# Designing a nanobody against a YCII-related domain-containing protein

Our target is a YCII-related domain-containing protein from Sporidiobolaceae.

Target sequence: MLSLARPLARTSGLCLAQPARLSRRFPTSPVLRSFSMSASSAQKHNPWAEQLPKPADQLNSYLASLPDFAEGSKRMSIRPKHLEHAAEGFKLGWIVQAGATFADDSRTQMTGSWFLLREESLEKARARLAQDVYATDGAWDMSRATITPVAIAKH

Starting nanobody, numbered sequentially along its chain: QVQLVESGGGVVQPGRSLRLSCAASGSNFILIVMGWYRQAPGKQRELVASITVSSGDTNYADSVKGRFTISRDNSKNTMYLQMNSLKPEDTAVYYCYADVLRVYRGGPAVLVDYWGQGTQVTVSS

The predicted pose of the binder on its target:
């Protein structure tokens, strides 16, 4: 986003662009550098920008609840990068819908995120969410995350 | 639709102060969080300060803590950043930011992020 253009897919089935706007578990050895984008090695990896393994409508759907750390959550410092990354997920079809959760009906205190995402399996859905900058950099408390296989109703 | 308009940037000597303002305007919205981010040339945008509108809770980057103060005037939907003891390292474009809940009568709420155009702050002797 960044600065000027609105995401085209903000309110219909493409929904909110969660802010926006990257950890590797493996060492960045010479063998692995061929899989890294060398010009972007200083940037956080965007799990939502990866190529889908099959068309989105052939993937399973998962509903995730992703609470922030109750204290010390780094949501605001990470938010522009998360929004940027998530926008790619909406565009490519990894993310069907997403948004913030709130403490109560006043909707004045954000407490985390929710995602309706596409993936091949529950384990892969959890792994992908765990690569989001909100997970790697200290916004989401993944130990409290819940991820449930779902079917999307159509009428 | 919400618009954020910044003002107050400029060129100042180290040790001096500036006050940035950001006015939010539009209809059918509730401000959830407002904040300031900055971006220096060649660097990624970083949080400077944010404020949760309902509680007044603030969050500051370590690099500005004790020198910068974020505040709001609820009556005008305006946020301020008082920047004291400015250093050359504070040189950047400063962007106003808001998380906004758009509320339609009888319709579902939608969470939207808005950014201002940016205002340049330059600290140099």
């Amino acid at each position: 986003m960044l600065s000027l253009a609105r995401p085209l897919a903000r309110t219909s089935g493409l929904c909110l662009a969660q802010p926006a706007r990257l950890s590797r578990r493996f060492p960045t050895s010479p063998v692995l550098r061929s899989f890294s984008m060398s010009a972007s090695s200083a940037q956080k990896h965007n799990p939502w920008a990866e190529q889908l393994p099959k068309p989105a409508d052939q993937l399973n759907s998962y509903l995730a609840s992703l609470p922030d750390f109750a204290e010390g959550s780094k949501r605001m410092s990470i938010r522009p990068k998360h929004l940027e990354h998530a926008a790619e997920g909406f565009k490519l079809g990894w993310i069907v819908q997403a948004g913030a959760t709130f403490a109560d009906d006043s909707r004045t205190q954000m407490t985390g995120s929710w995602f309706l995402l596409r993936e091949e399996s529950l384990e892969k859905a959890r792994a992908r969410l765990a690569q989001d900058v909100y997970a790697t950099d200290g916004a989401w408390d993944m130990s409290r995350a819940t991820i449930t296989p779902v079917a999307i109703a159509k009428h | 639709q919400v618009q954020l308009v910044e003002s107050g940037g400029g060129v100042v000597q180290p040790g001096r102060s500036l006050r940035l303002s950001c006015a939010a305007s539009g209809s059918n919205f509730i401000l959830i969080v407002m904040g300031w981010y900055r971006q220096a040339p060649g660097k990624q945008r970083e949080l400077v300060a944010s404020i949760t509108v309902s509680s007044g809770d603030t969050n500051y980057a370590d690099s500005v803590k004790g020198r910068f103060t974020i505040s709001r005037d609820n009556s005008k939907n305006t946020m301020y950043l008082q920047m004291n003891s400015l250093k050359p390292e504070d040189t950047a474009v400063y962007y106003c930011y808001a998380d906004v809940l758009r509320v339609y009568r009888g319709g579902p709420a939608v969470l939207v992020d808005y950014w201002g155009q940016g205002t340049q702050v330059t600290v140099s002797s």

Every structure and outcome here is a computed prediction, and none has been tested at the bench.

## 1. Candidate S50→P, L101→S, L111→K

With S50→P, L101→S and L111→K in place, the binder is predicted to fall far short of the starting design. Before the change, S50 in CDR2 rests against the target's M76, while the CDR3 leucines L101 and L111 meet the target's R107 and A100, respectively. Afterward, the binder has no dependable placement. Trading two oily side chains for polar ones may cost nonpolar contact, and proline may strain the backbone, but we cannot separate these effects.

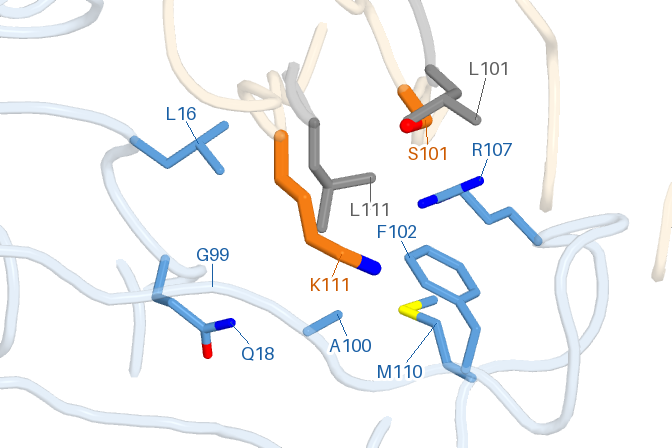
L111→K and L101→S near target A100, F102 and R107, overlaid on the earlier pose, with old side chains gray, new ones orange and target residues blue. Here and below, any dashes link polar atoms that lie close in one sampled model; the text goes by what most predictions agree on, which may be fewer bonds.

## 2. Candidate A109→G, V110→L, L111→V

The sequence containing A109→G, V110→L and L111→V binds far more loosely in the prediction. Of these CDR3 neighbors, A109 only grazes the target's R107, and V110 has no lasting partner. The firm contact is between the binder's L111 and the target's A100. Valine might be too short to preserve it, and glycine might loosen the loop, though no reliable complex emerges for us to inspect.

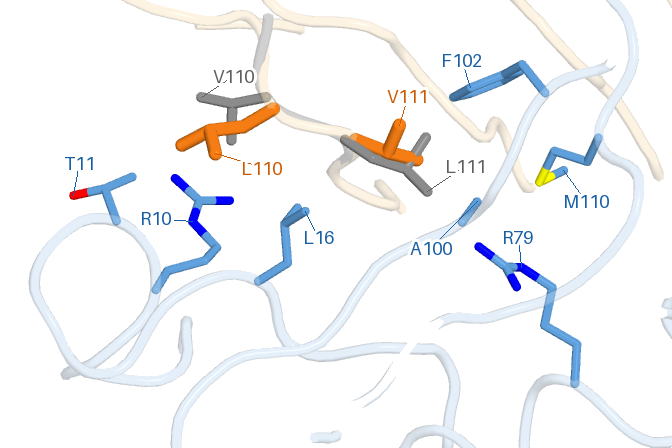
L111→V and V110→L on the earlier pose, near target A100, F102 and M110.

## 3. Candidate I32→G, D99→E, V110→M

A quick look at I32→G, D99→E and V110→M: together they seem to hurt predicted binding badly. In CDR1, I32 lies against the target's T108 and M110, and glycine removes that side chain entirely. In CDR3, D99 touches the target's M110 and forms a salt bridge with its R79. Glutamate keeps the charge but carries it farther out, perhaps spoiling the geometry. The binder's V110 has no regular contact to lose. The new pose is too uncertain to assign blame.

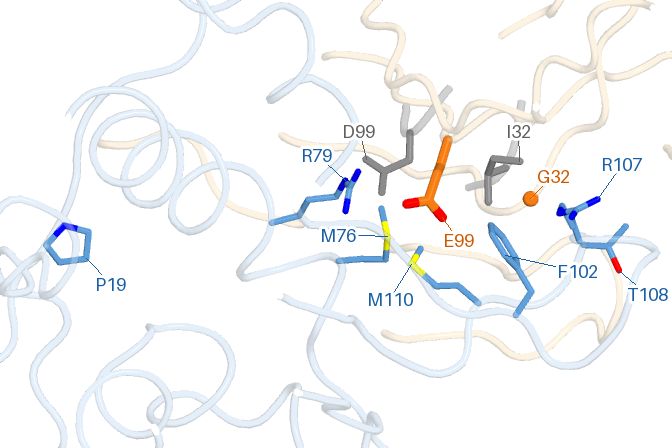
D99→E and I32→G, with target R79, T108 and M110.

## 4. Candidate L111→I

With L111→I alone, the binder is expected to underperform the starting design by a wide margin. The contact at stake is with A100, on a target strand, and the binder no longer settles convincingly anywhere. Notice how small the substitution is. Isoleucine is just as large as leucine and similarly oily, but it branches closer to the backbone. We can infer that shape matters here, beyond hydrophobicity.

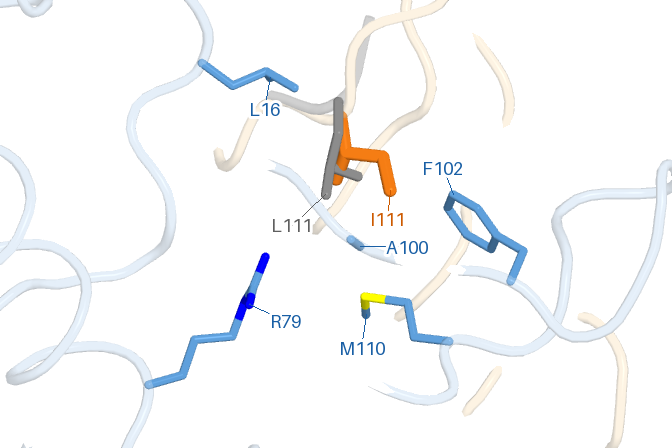
L111→I on the earlier pose, beside target A100, F102 and M110.

## 5. Candidate S54→G, L111→I

The sequence containing S54→G and L111→I is modelled as binding much more loosely. In CDR2, S54 touches the target's T108 and hydrogen-bonds to its backbone, and glycine has no side chain to offer. But we have just seen isoleucine at binder position 111 unsettle the complex by itself. All we learn about glycine is that it brings no rescue, so we stay with the starting design.

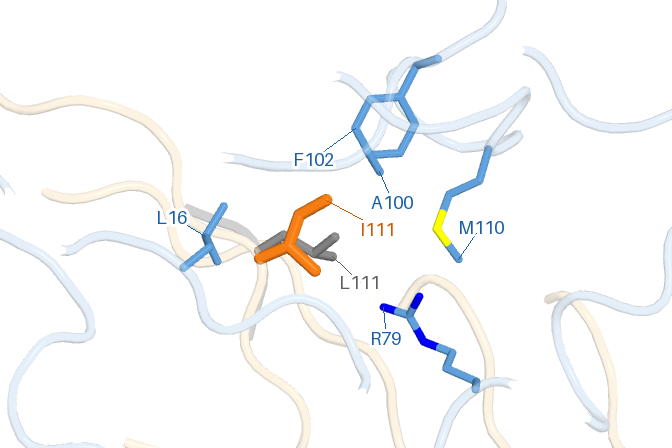
L111→I overlaid on the earlier pose, with target R79, A100 and M110.

## 6. Candidate D113→W

Now take D113→W: it seems to help predicted binding. This CDR3 position lies against L83, on a target helix, both before and after. Aspartate presents a charge to that nonpolar side chain, whereas tryptophan offers a broad ring system, which is probably the better match. The pose also shifts, so the gain need not be entirely local. We carry W113 forward in the best design so far.

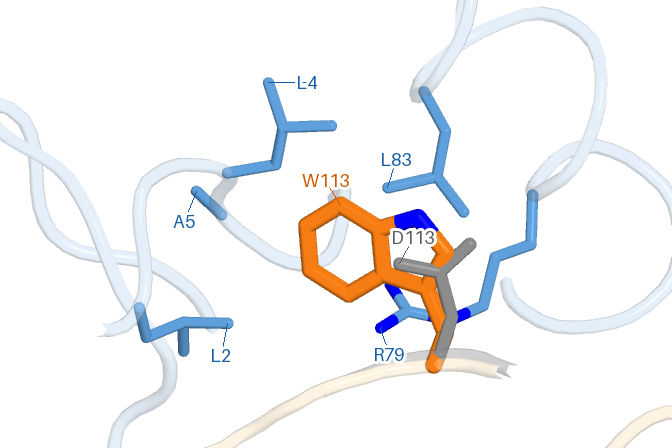
D113→W near target L83 and R79, with the old binder laid onto the new pose.

## 7. Candidate L111→A

With L111→A in place, the binder is predicted to do far worse than the best design so far. In the shifted pose, the binder's L111 reaches both A100 and M110 of the target. Alanine leaves only a methyl group, and the placement becomes unreliable. A reasonable reading is that this nonpolar patch needs a side chain long enough to cover it.

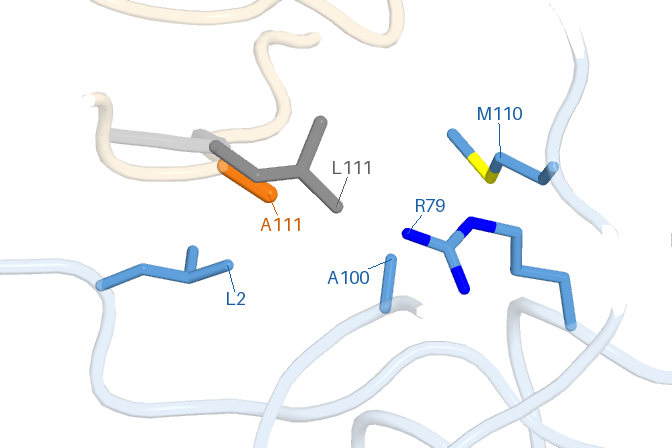
L111→A on the earlier pose, near target A100 and M110.

## 8. Candidate S54→L

The sequence containing S54→L binds much more loosely, according to the prediction. In the best design so far, S54 still touches T108 in a target loop, although the earlier hydrogen bond is absent. With leucine, no convincing binding arrangement appears. Since this is a single substitution, we can pin the loss on it, and the likely explanation is too much bulk in a tight space.

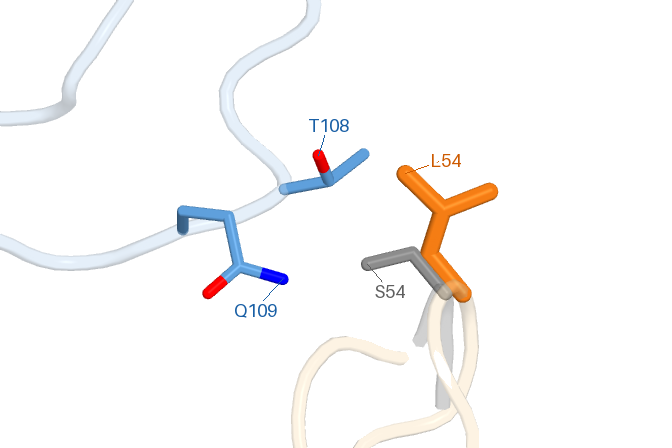
S54→L on the earlier pose, beside target T108 and Q109.

## 9. Candidate D99→I, W113→T

Consider D99→I with W113→T: the pair seems very damaging to predicted binding. Isoleucine cannot reproduce the salt bridge from the binder's D99 to the target's R79. Threonine, meanwhile, gives up the large surface that W113 lays against the target's L83. Either loss could explain why the binder has no clear resting place, and we keep both earlier residues.

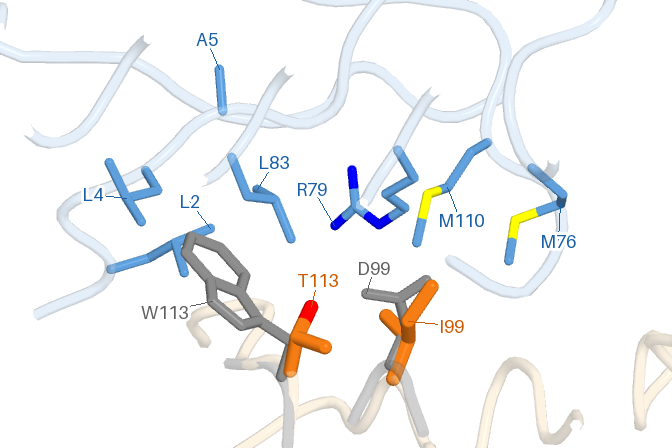
W113→T and D99→I on the earlier pose, with target R79, L83 and M110.

## 10. Candidate L111→M

With L111→M in place, the binder appears in the prediction to trail the best design so far by a long way. Methionine is nonpolar and could, in principle, reach the target's A100 and M110 as leucine does. Yet no trustworthy pose results. Its unbranched, flexible chain may hold this patch less firmly, at least with the rest of the binder as it stands.

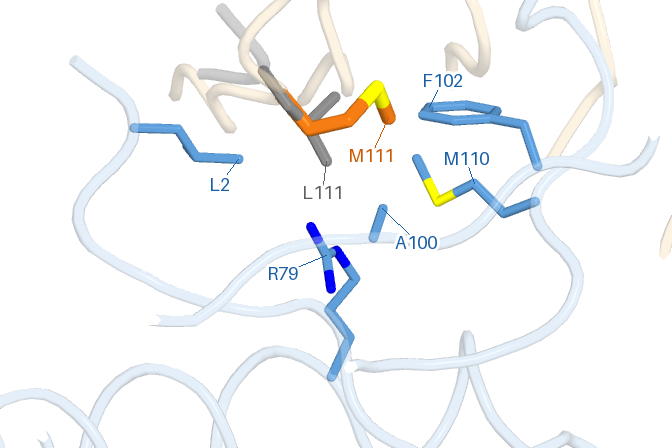
L111→M on the earlier pose, near target A100, F102 and M110.

## 11. Candidate S50→R, V110→L

The sequence containing S50→R and V110→L is computed to bind far more loosely. The binder's S50 faces the target's M76, while its V110 makes no consistent contact. Arginine would put a positive charge against a nonpolar methionine, which makes it a natural suspect for the ill-defined complex. Still, leucine could affect the shape of CDR3, and neither substitution is tested alone.

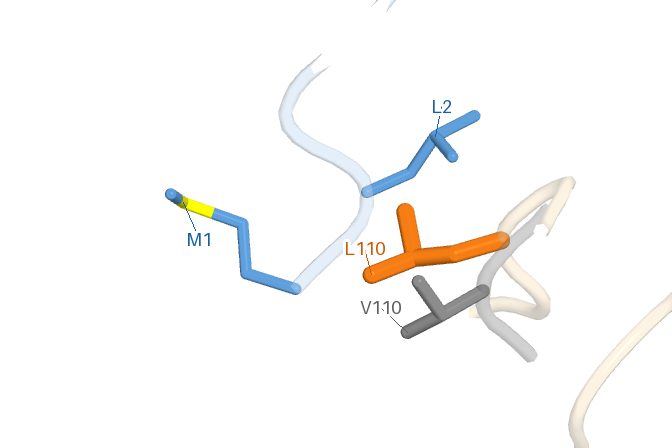
V110→L on the earlier pose, with target M1 and L2.

## 12. Candidate I32→V, D99→F

Next come I32→V and D99→F: they seem to weaken predicted binding sharply. Valine trims the side chain that meets the target's T108 and M110. Phenylalanine replaces the charged partner of the target's R79 with a bulky, neutral ring, and the pose becomes doubtful. Every candidate replacing the binder's D99 has fared poorly, which suggests the salt bridge matters, although each carries other substitutions too.

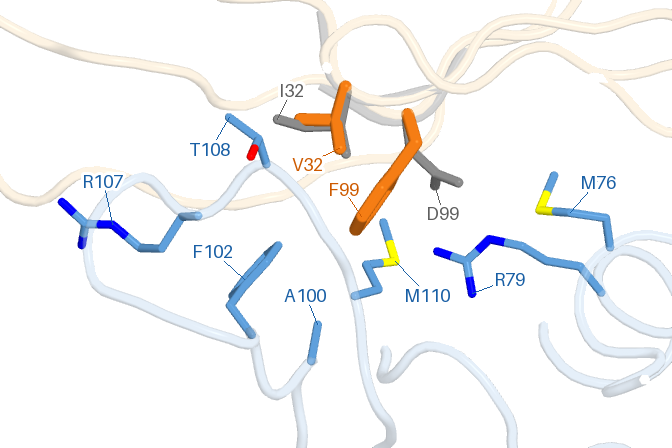
D99→F and I32→V on the earlier pose, near target R79, T108 and M110.

## 13. Candidate S50→M, L111→R

With S50→M and L111→R in place, the binder is expected to lag far behind the best design so far. Methionine seems a chemically reasonable neighbor for the target's M76, which S50 touches. Arginine, however, brings a charge to the target's nonpolar A100 and M110, not far from its positive R79. No credible placement survives. Given how sensitive binder position 111 is, we suspect the arginine, and methionine remains an open question.

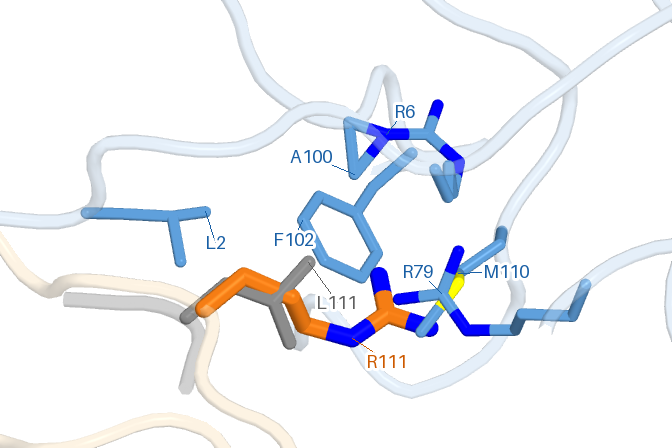
L111→R on the earlier pose, with target R79, A100 and M110.

## 14. Candidate V33→A, S50→P, L101→V

The sequence containing V33→A, S50→P and L101→V has far looser predicted binding. This time we have a pose to examine, though a different one. V33 in CDR1 and S50 in CDR2 both lean on the target's M76, but their replacements only brush it, with proline also skimming the target's S77. Valine at binder position 101 keeps leucine's contacts with the target's F102 and R107. That points toward a weakened hold on M76, without proving it.

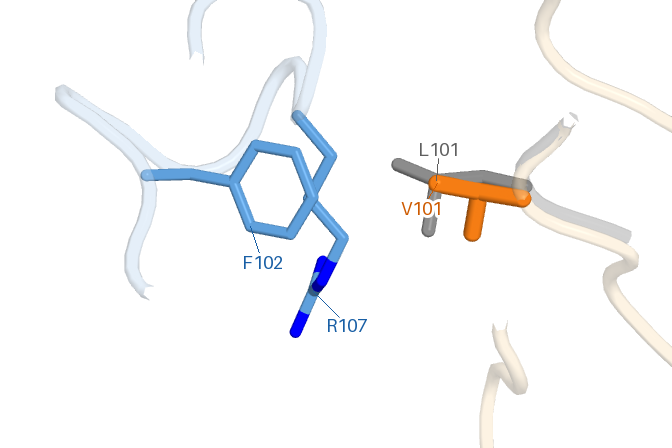
L101→V beside target F102 and R107, with the old binder laid onto the new pose.

## 15. Candidate S50→Y, L111→M, V112→L

Turn to S50→Y, L111→M and V112→L: together they seem to improve predicted binding. Tyrosine keeps serine's contact with the target's M76, and aromatic rings often sit well against methionine. The binder's M111 retains the target's A100 and M110, while position 112 in CDR3 has no persistent partner before or after. As the pose shifts, the binder's I32 gains the target's F102 and loses T108, and the binder's D99 loses the target's M110.

Remember that L111→M alone is strongly unfavorable in the prediction, so its companions apparently offset or accommodate it. Tyrosine is the plausible contributor, but we cannot isolate it. All three substitutions go forward.

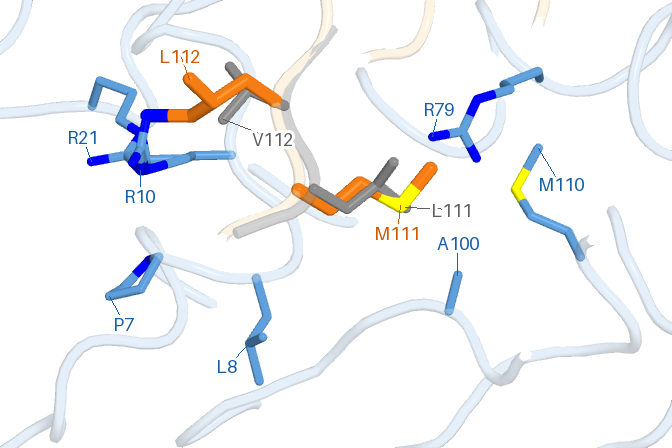
L111→M and V112→L near target R79, A100 and M110, with the old binder laid onto the new pose.

## 16. Candidate S54→A, M111→L

With S54→A and M111→L in place, the binder is predicted to outbind the best design so far. Alanine keeps serine's contact with the target's T108, consistent with a site that suits small residues. Leucine meets the target's A100 and M110, just as methionine does. The pose shifts again, and the binder's D99 regains the target's M110. Our earlier results make the return to leucine a likely source of the gain, but alanine may contribute, and we keep both.

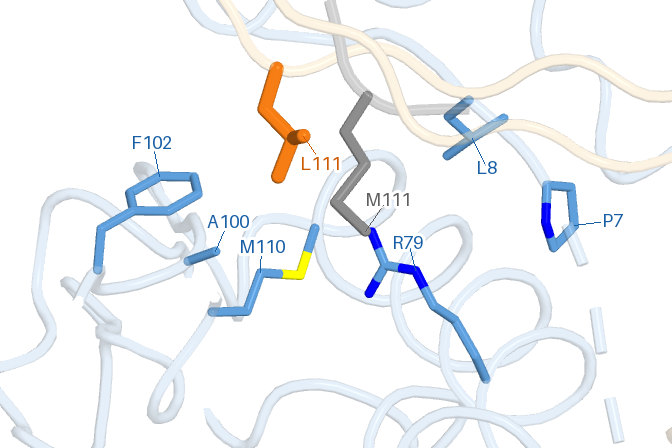
M111→L, with target A100, F102 and M110.

## What this target wants from a binder

The best design overall is candidate 16, which carries S50→Y, S54→A, V112→L and D113→W. Its predicted binding is far better than that of the starting design, and its interface is modelled with confidence.

Final sequence: QVQLVESGGGVVQPGRSLRLSCAASGSNFILIVMGWYRQAPGKQRELVAYITVASGDTNYADSVKGRFTISRDNSKNTMYLQMNSLKPEDTAVYYCYADVLRVYRGGPAVLLWYWGQGTQVTVSS

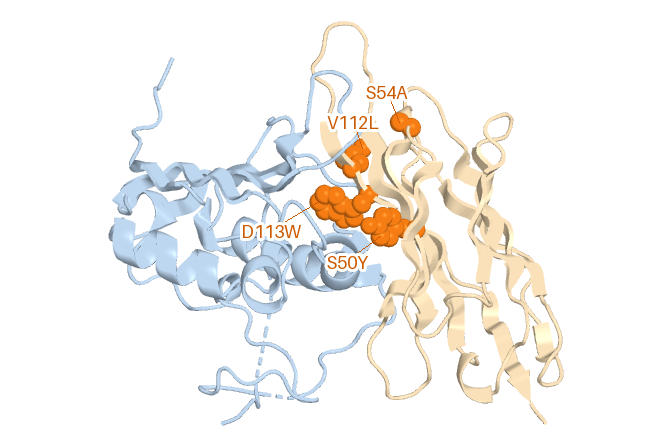
The whole final complex, with the target pale blue, the binder pale orange and side chains that differ from the start as orange spheres.

The predictions favor nonpolar and aromatic cover for the target's helical surface. The binder's V33, L47, Y50 and Y97 gather around the target's M76, and the framework's Y37 hydrogen-bonds to its backbone. The binder's Y37 and W115 meet the target's P80, while W113, the one improvement we can isolate, covers the target's L83. The target's R79 receives a salt bridge from the binder's D99 and a hydrogen bond from Y97, both of which look worth preserving.

Along the target's strands and loops, the predictions favor a careful fit. Binder position 111 does best with leucine against the target's A100 and M110, and position 54 suits serine or alanine beside the target's T108. The binder's I32 supplies nonpolar contact with the target's F102 and T108, and its L101 with the target's R107.

Avoid shortening the binder's L111 or moving its branch point, and expect methionine there to depend on the surrounding sequence. Avoid bulk at binder position 54. With less certainty, because these changes come only in combinations, the predictions also discourage replacing D99, shrinking I32, V33 or W113, and placing proline at binder position 50 or a positive charge at 50 or 111.